# Swaps in a nanobody against a bacterial DNA-binding protein

A tryptophan on a strand, with lysines nearby, marks the site on our target, a DNA-binding protein from Eubacteriales (possibly one domain of it). Every structure and binding effect described here is a computed prediction, not a measurement.

Target sequence: MRTHIFTNWNQVPVVMDLEIACIILNRGYEALKKDAREGRFPAFKNGTKKWAVKKDDLIAYIDQQKPA

Starting nanobody: QVQLQESGGGLVQAGGSLRLSCAASGSISSIFQMGWYRQAPGKQRELLASITRGGFTNYADSVKDRFTISRDNAKNTVYLQINSLKPEDTAVYYCNSDPFDDSDDELDYWGQGTQVTVSS

In silico complex, binder last:
């Protein structure tokens, strides 16, 4: 169960676990991981094989997703 | 099965530059990202930079202003440009690949490593 709510970017880590990105985007973990695997989302595997996202990349991703 | 072949290491004076190359072969469609690590004597191996199949890059803070990772998809080759080299950069540099599939035990692959030695 996700109970974590972010109200501004200052609360978001510079490099976050993919689970945090899921909360911010209101997306399912497996759906977002599939997008990353297909090159549509800026997630990467860190040195311990954990899925991670940079805050700046997430901000840019969100800006690209806004409706016209 | 992924095979990684590194090249471009060597001896260089402080302030110099090198370009490391890592050519991938075999099951290259299974690769999600490629990365560069280094290991100095008596130290743990550290991740320096990575690039995903989608082109997203990540850098360790210690090198982000001096090192650049890039990829040539046509050659299945990843490069690490290493500039403004310091004696502290002396290490064996390793190429690494990570697979897409993480539902089973993931198999990552490593090159043999290439020595970079920076003289003062």
């Amino acid at each position: 169960m996700r109970t974590h709510i972010f109200t501004n970017w200052n609360q978001v880590p510079v490099v976050m676990d993919l689970e945090i990105a899921c909360i911010i985007l209101n997306r399912g973990y497996e759906a977002l991981k599939k997008d990353a695997r297909e090159g549509r989302f800026p997630a990467f595997k860190n040195g311990t094989k954990k899925w991670a996202v940079k805050k700046d990349d997430l901000i840019a991703y969100i800006d690209q997703q806004k409706p016209a | 099965q992924v095979q990684l072949q590194e090249s471009g290491g060597g001896l260089v004076q402080a302030g110099g530059s090198l370009r490391l190359s890592c050519a991938a072969s075999g099951s290259i469609s299974s690769i999600f990202q490629m990365g560069w690590y280094r290991q100095a004597p008596g130290k743990q191996r550290e991740l320096l930079a990575s690039i995903t199949r989608g082109g997203f890059t990540n850098y360790a803070d210690s090198v982000k202003d001096r090192f650049t990772i890039s990829r040539d998809n046509a050659k299945n080759t990843v490069y690490l440009q290493i500039n403004s080299l310091k004696p502290e950069d002396t290490a064996v540099y390793y190429c690494n690949s990570d697979p897409f599939d993480d539902s089973d035990d993931e198999l990552d692959y490593w090159g043999q490593g290439t020595q970079v030695t920076v003289s003062s």

Numbering runs sequentially along each chain, without an antibody scheme. Swaps are always in the nanobody, and each mutant is compared with the baseline, the best design so far.

## F32W

Q: Is the F32W mutant predicted to be better, worse or a tie?

A: Worse. The binder's F32, in CDR1, rests against target R37, F44, K45 and W51. With tryptophan, no reliable pose emerges, so perhaps the larger ring fits poorly in this version of the interface. The baseline stays.

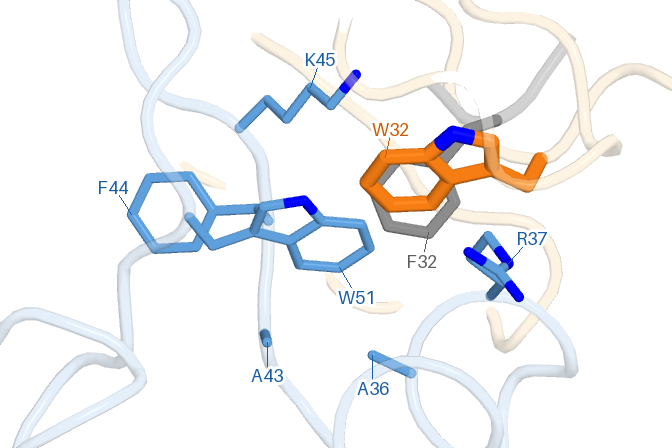
F32W near target R37, F44, K45 and W51, with the old side chain gray, the new one orange and target residues blue. These views use one predicted model apiece and draw its polar contacts as dashes; the discussion ignores those that don't recur across predictions.

## Q33W

Q: How would you characterise the predicted outcome of Q33W?

A: Greatly impaired binding. The binder's Q33 lies against target K45 and hydrogen-bonds to its backbone. The mutant cannot be placed with confidence, but a bulky indole is probably a poor substitute for that slim amide. The swap is dropped.

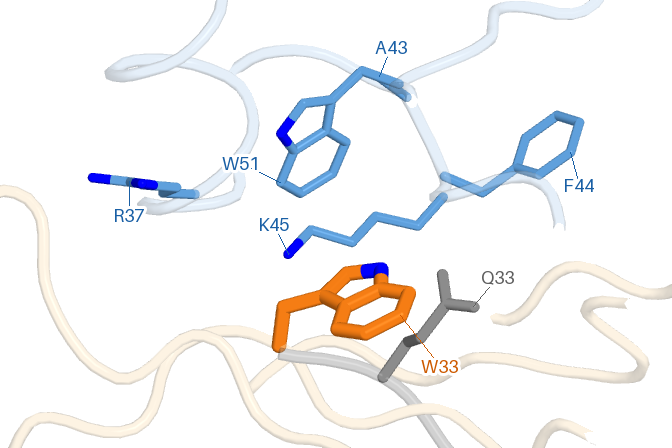
Q33W near target F44, K45 and W51.

## D98E+P99N+E106Y

Q: Does D98E+P99N+E106Y make a better or a worse binder in the model?

A: A worse binder. In the baseline's CDR3, D98 touches target K45, while P99 and E106 make backbone hydrogen bonds to target K45 and K49, respectively. The mutant's pose is uncertain, and no single swap can be blamed. None is kept.

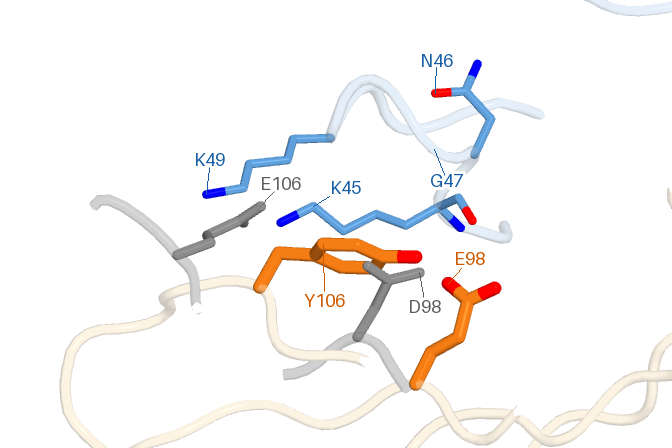
E106Y and D98E near target K45, N46, G47 and K49.

## F32T+Q33W+D108M

Q: After F32T+Q33W+D108M, is the binder expected to attach better?

A: No, far less well, and without a dependable pose. The swaps remove the binder's F32 ring, its Q33 amide and the D108 charge that pairs with target K49. Q33W is very damaging alone, so the cost of the others is unknown. The baseline stands.

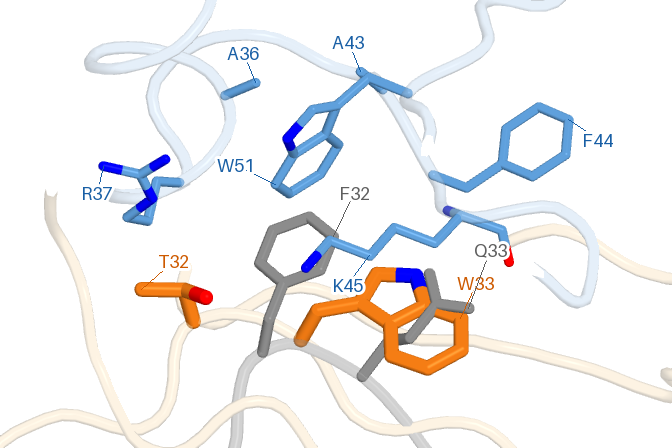
F32T and Q33W near target R37, F44, K45 and W51.

## S50E+G54W+E106Q

Q: Which tag fits the prediction for S50E+G54W+E106Q: better, worse or tie?

A: Tie. In CDR2, position 50 goes from grazing target F44 to resting on it. The binder's W54 covers target R37, E38 and G39 and hydrogen-bonds to the R37 backbone, where glycine only brushed G39. However, binder Q106 loses the backbone bond to target K49, and binder F32 leaves target R37. Gains and losses may cancel, and the baseline stays.

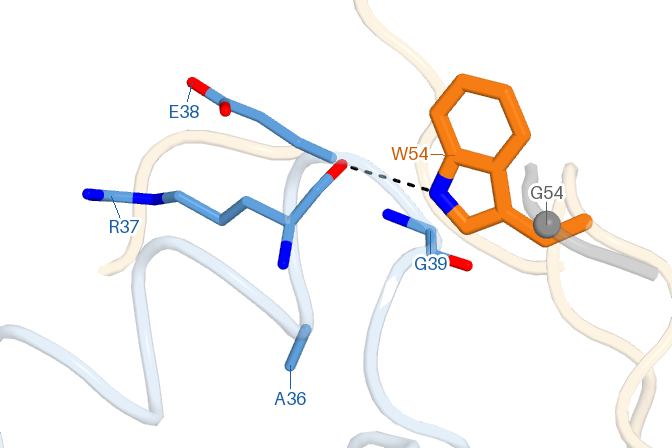
G54W near target A36, R37, E38 and G39.

## R53V

Q: What is the computed binding outcome of R53V?

A: Improved binding. The binder's R53, in CDR2, has no lasting target contact, and valine only skims target A36 and R37. Elsewhere, binder F32 reaches target A36, binder F100 meets target K33, and binder D102 gains a salt bridge with target K45. Replacing a long, positive side chain with a compact one plausibly eases the approach to this basic surface. R53V joins the baseline.

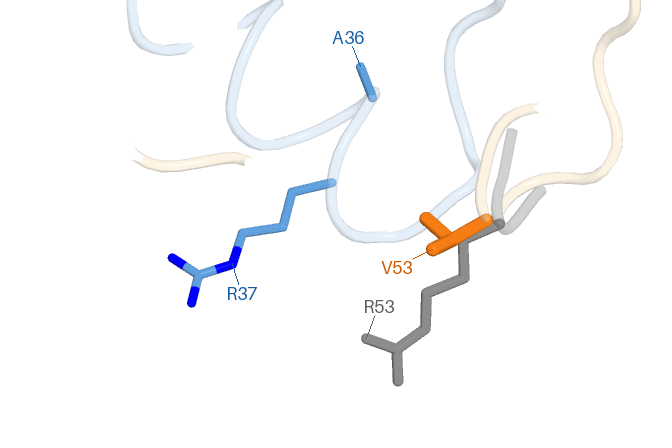
R53V near target A36 and R37.

## F100Y

Q: Would you expect F100Y to give a better or a worse binder?

A: Neither; predicted binding stays comparable. Either ring at this CDR3 position lies against target K33, R37 and W51, so the added hydroxyl seems to offer little. The salt bridge from binder D102 to target K45 disappears. The baseline keeps F100.

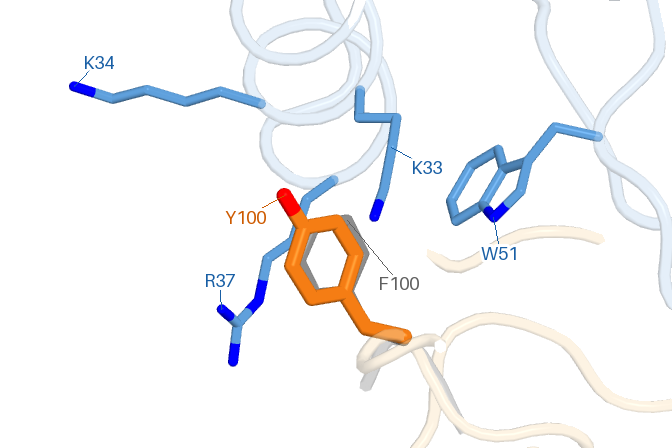
F100Y near target K33, R37 and W51.

## F32W+F100Y+D101E

Q: With F32W+F100Y+D101E, does the modelled binder attach better than before?

A: No, less well. The binder's W32 keeps the phenylalanine's contacts except target A36, while its Y100 retains target R37 but loses K33 and W51. Binder E101 makes a backbone hydrogen bond to target R37, where aspartate only grazed target K45. Binder L47 gains target N46, but binder P99 loses its backbone bond to target K45. The losses apparently weigh more, and the mutant is set aside.

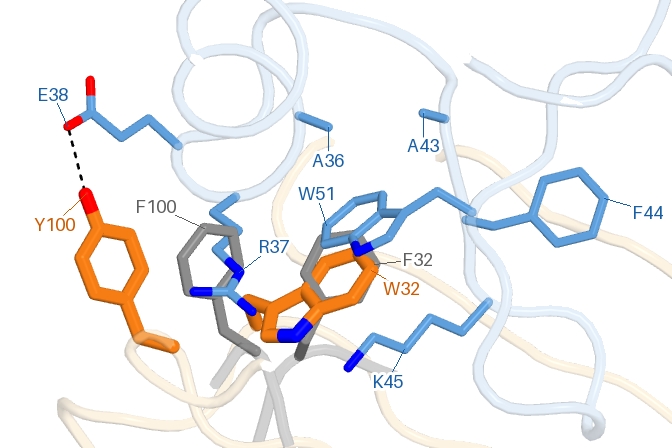
F32W and F100Y near target R37, F44, K45 and W51.

## V53L

Q: Is V53L better, worse or a tie in the prediction?

A: Worse. Leucine still brushes target R37 but no longer A36. The binder's N96 and D98 gain contacts with target K49, and D98 with K45, yet binder F32 loses target K45. Since valine beats both arginine and leucine, a compact side chain seems to suit this spot. V53 stays.

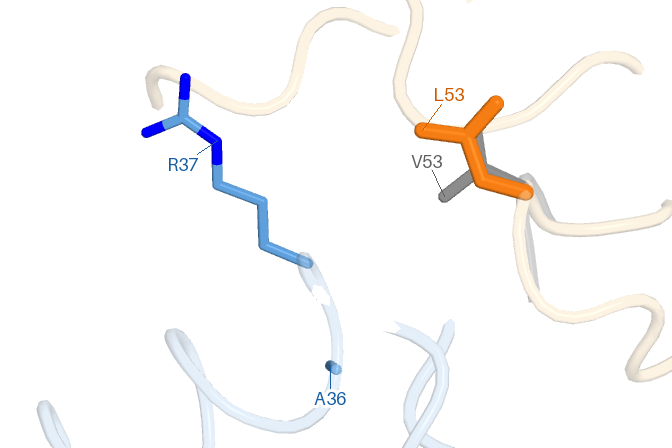
V53L near target A36 and R37.

## P99S

Q: How does P99S affect predicted binding?

A: It improves it. Serine gives up the proline's backbone hydrogen bond to target K45, and the pose shifts. Binder Q33 now meets target F44. In the framework, Y37 hydrogen-bonds to target K49 and L47 rests on target N46. Binder F32 loses target A36 and F44, and binder F100 loses target K33. Serine has no steady contact itself, so it may act by letting CDR3 settle differently. P99S joins R53V in the baseline.

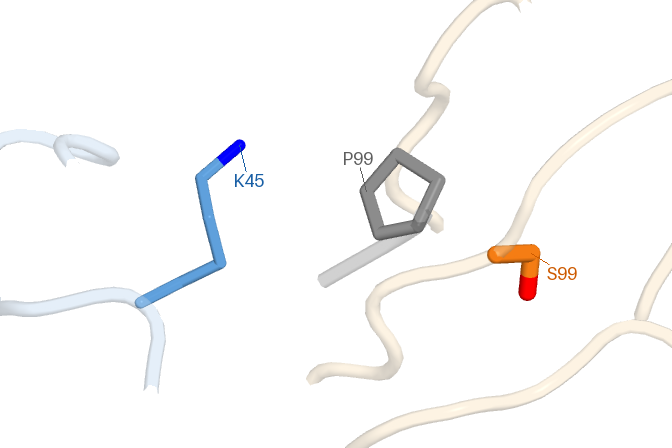
P99S near target K45.

## F32W+F100Y+D101E with S99

Q: On this baseline, does F32W+F100Y+D101E yield a better or a worse predicted binder?

A: A better binder. The binder's W32 adds target F44 to the R37, K45 and W51 that phenylalanine touches. Binder Y100 leans on target R37, previously just grazed, while position 101 has no steady contact before or after. Binder D105 gains salt bridges with target K33 and R37 and a backbone bond to K45. Binder Q33 and D98 stop lying against target K45, and binder T52 leaves target F44.

The same swaps hurt before P99S, so their value seems to depend on the shifted pose. All three enter the baseline.

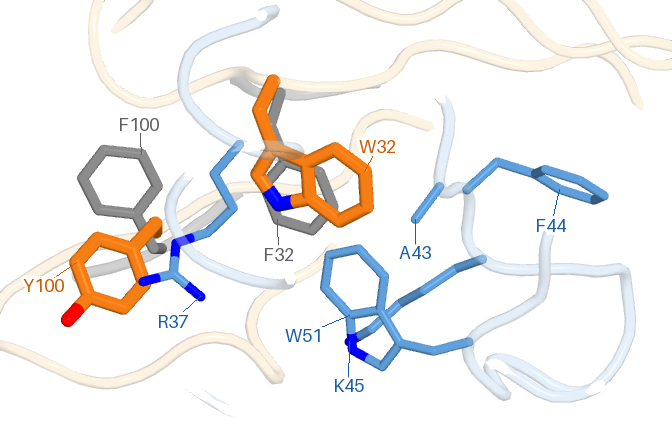
F32W and F100Y on the S99 baseline, near target R37, F44, K45 and W51.

## G54F

Q: After G54F, is the binder predicted to attach better?

A: No, far less well. The binder's G54 just brushes target G39, and the mutant has no trustworthy pose. Size alone is an incomplete explanation, since tryptophan is tolerated here in an earlier mutant with other swaps. The contacts leave the cause open, and G54 stays.

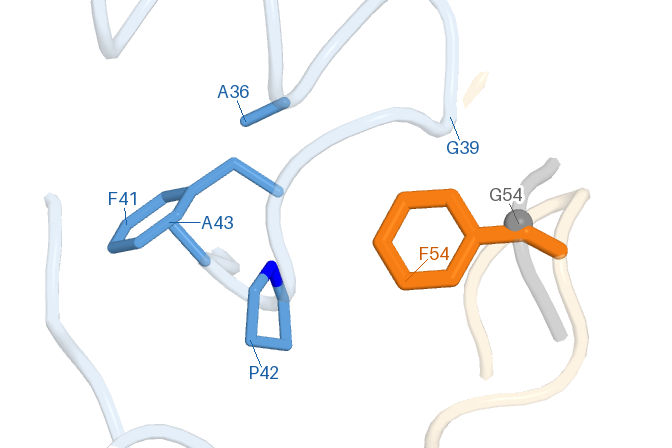
G54F near target A36, G39, F41 and P42.

## D108Q

Q: How would you tag the computed result for D108Q: better, worse or tie?

A: Worse, by a wide margin. Neutral glutamine loses this CDR3 position's salt bridge with target K49. The binder's Y37, N96 and D98 also lose their bonds to that lysine, though Y37 gains contact with target G47. The charge appears to hold a whole polar network together. D108 stays.

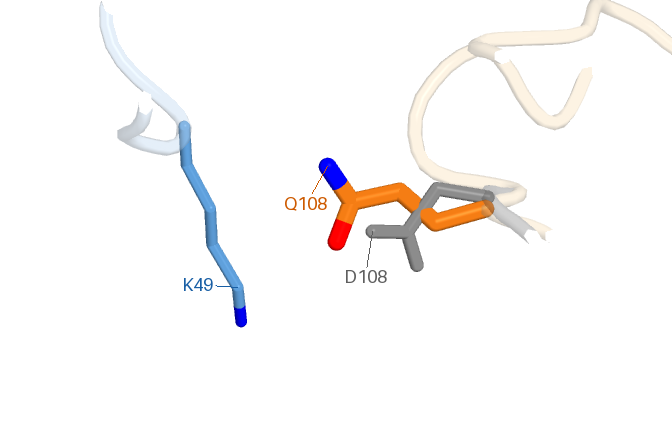
D108Q near target K49.

## W32F

Q: What binding outcome is modelled for W32F?

A: Impaired binding. The smaller ring keeps target R37, K45 and W51 but loses F44, and binder D105 loses its bonds to target K33, R37 and K45. New contacts from binder Q33 and D98 to target K45, and a salt bridge from binder E106 to target R37, evidently fall short. This reversal isolates tryptophan's benefit in the present setting, and W32 stays.

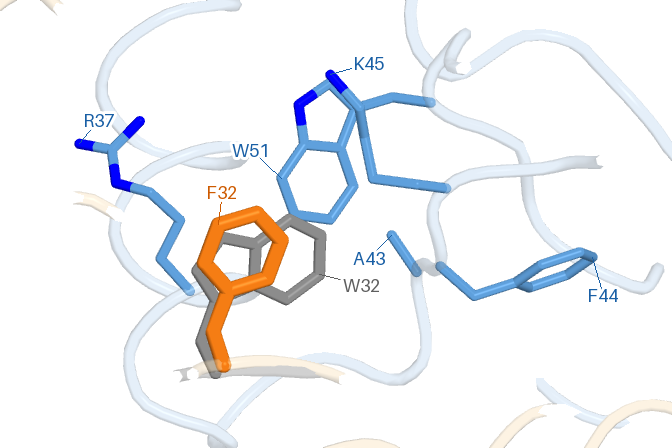
W32F near target R37, F44, K45 and W51.

## F56D

Q: Is F56D expected to make the binder better or worse?

A: Much worse. The binder's F56, in CDR2, sits against target F41 and P42. The mutant has no convincing pose, but a small, charged side chain is likely a poor match for that nonpolar loop. F56 stays.

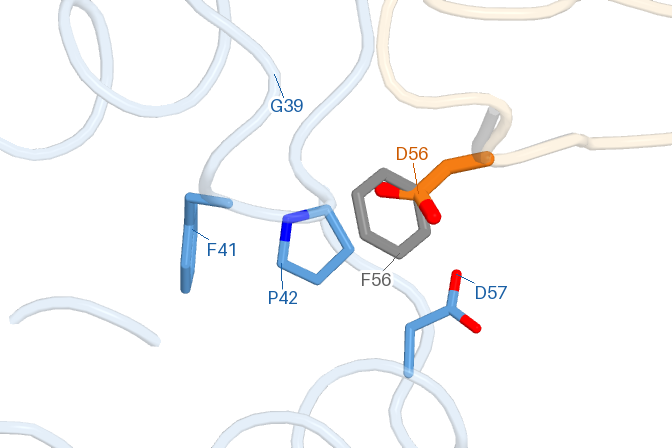
F56D laid onto the earlier design's pose, near target G39, F41, P42 and D57.

## Q33L

Q: Does Q33L help the binder attach in the prediction?

A: No, it attaches far less well. Leucine touches target K45, but its side chain cannot hydrogen-bond to the backbone there. Binder D98 gains a salt bridge with target K45, while binder Y37 and D105 lose their bonds to target K49 and K45, respectively. Together with Q33W, this suggests the position needs its amide. Q33 stays.

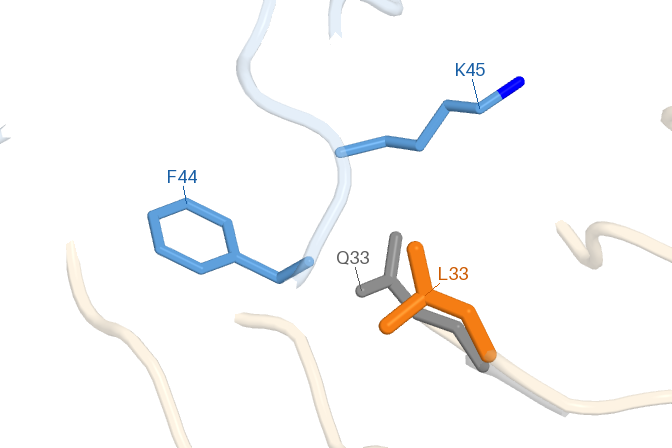
Q33L near target F44 and K45.

## What this target wants

The best design carries F32W+R53V+P99S+F100Y+D101E. It is predicted to bind far better than the start, with a confidently modelled interface.

Final nanobody: QVQLQESGGGLVQAGGSLRLSCAASGSISSIWQMGWYRQAPGKQRELLASITVGGFTNYADSVKDRFTISRDNAKNTVYLQINSLKPEDTAVYYCNSDSYEDSDDELDYWGQGTQVTVSS

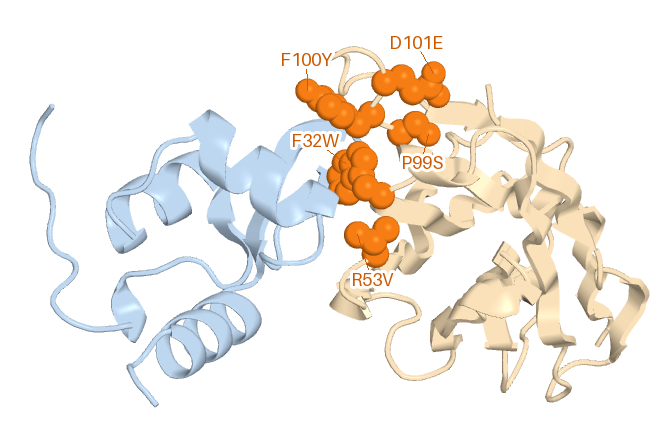
The final complex, with the target pale blue, the binder pale orange and side chains that differ from the start as orange spheres.

The predictions favor aromatic rings at binder position 32, against target R37, F44, K45 and W51, and at 56, against target F41 and P42. Tryptophan wins at 32 only in the setting that includes S99. Binder Y100 also rests on target R37, though it shows no advantage over phenylalanine when tried alone.

They favor polar partners too: binder Q33 for the target's K45 backbone, and binder D108, with Y37, N96 and D98, for target K49. Binder D105 pairs with target K33 and R37, but is never swapped. Compact valine is preferred at binder position 53, by target E38, and serine over proline at 99.

The models argue against nonpolar replacements for binder Q33, neutralising D108, an acid at 56, phenylalanine at 54 and longer side chains at 53. When the pose shifts, a rejected swap may deserve another try.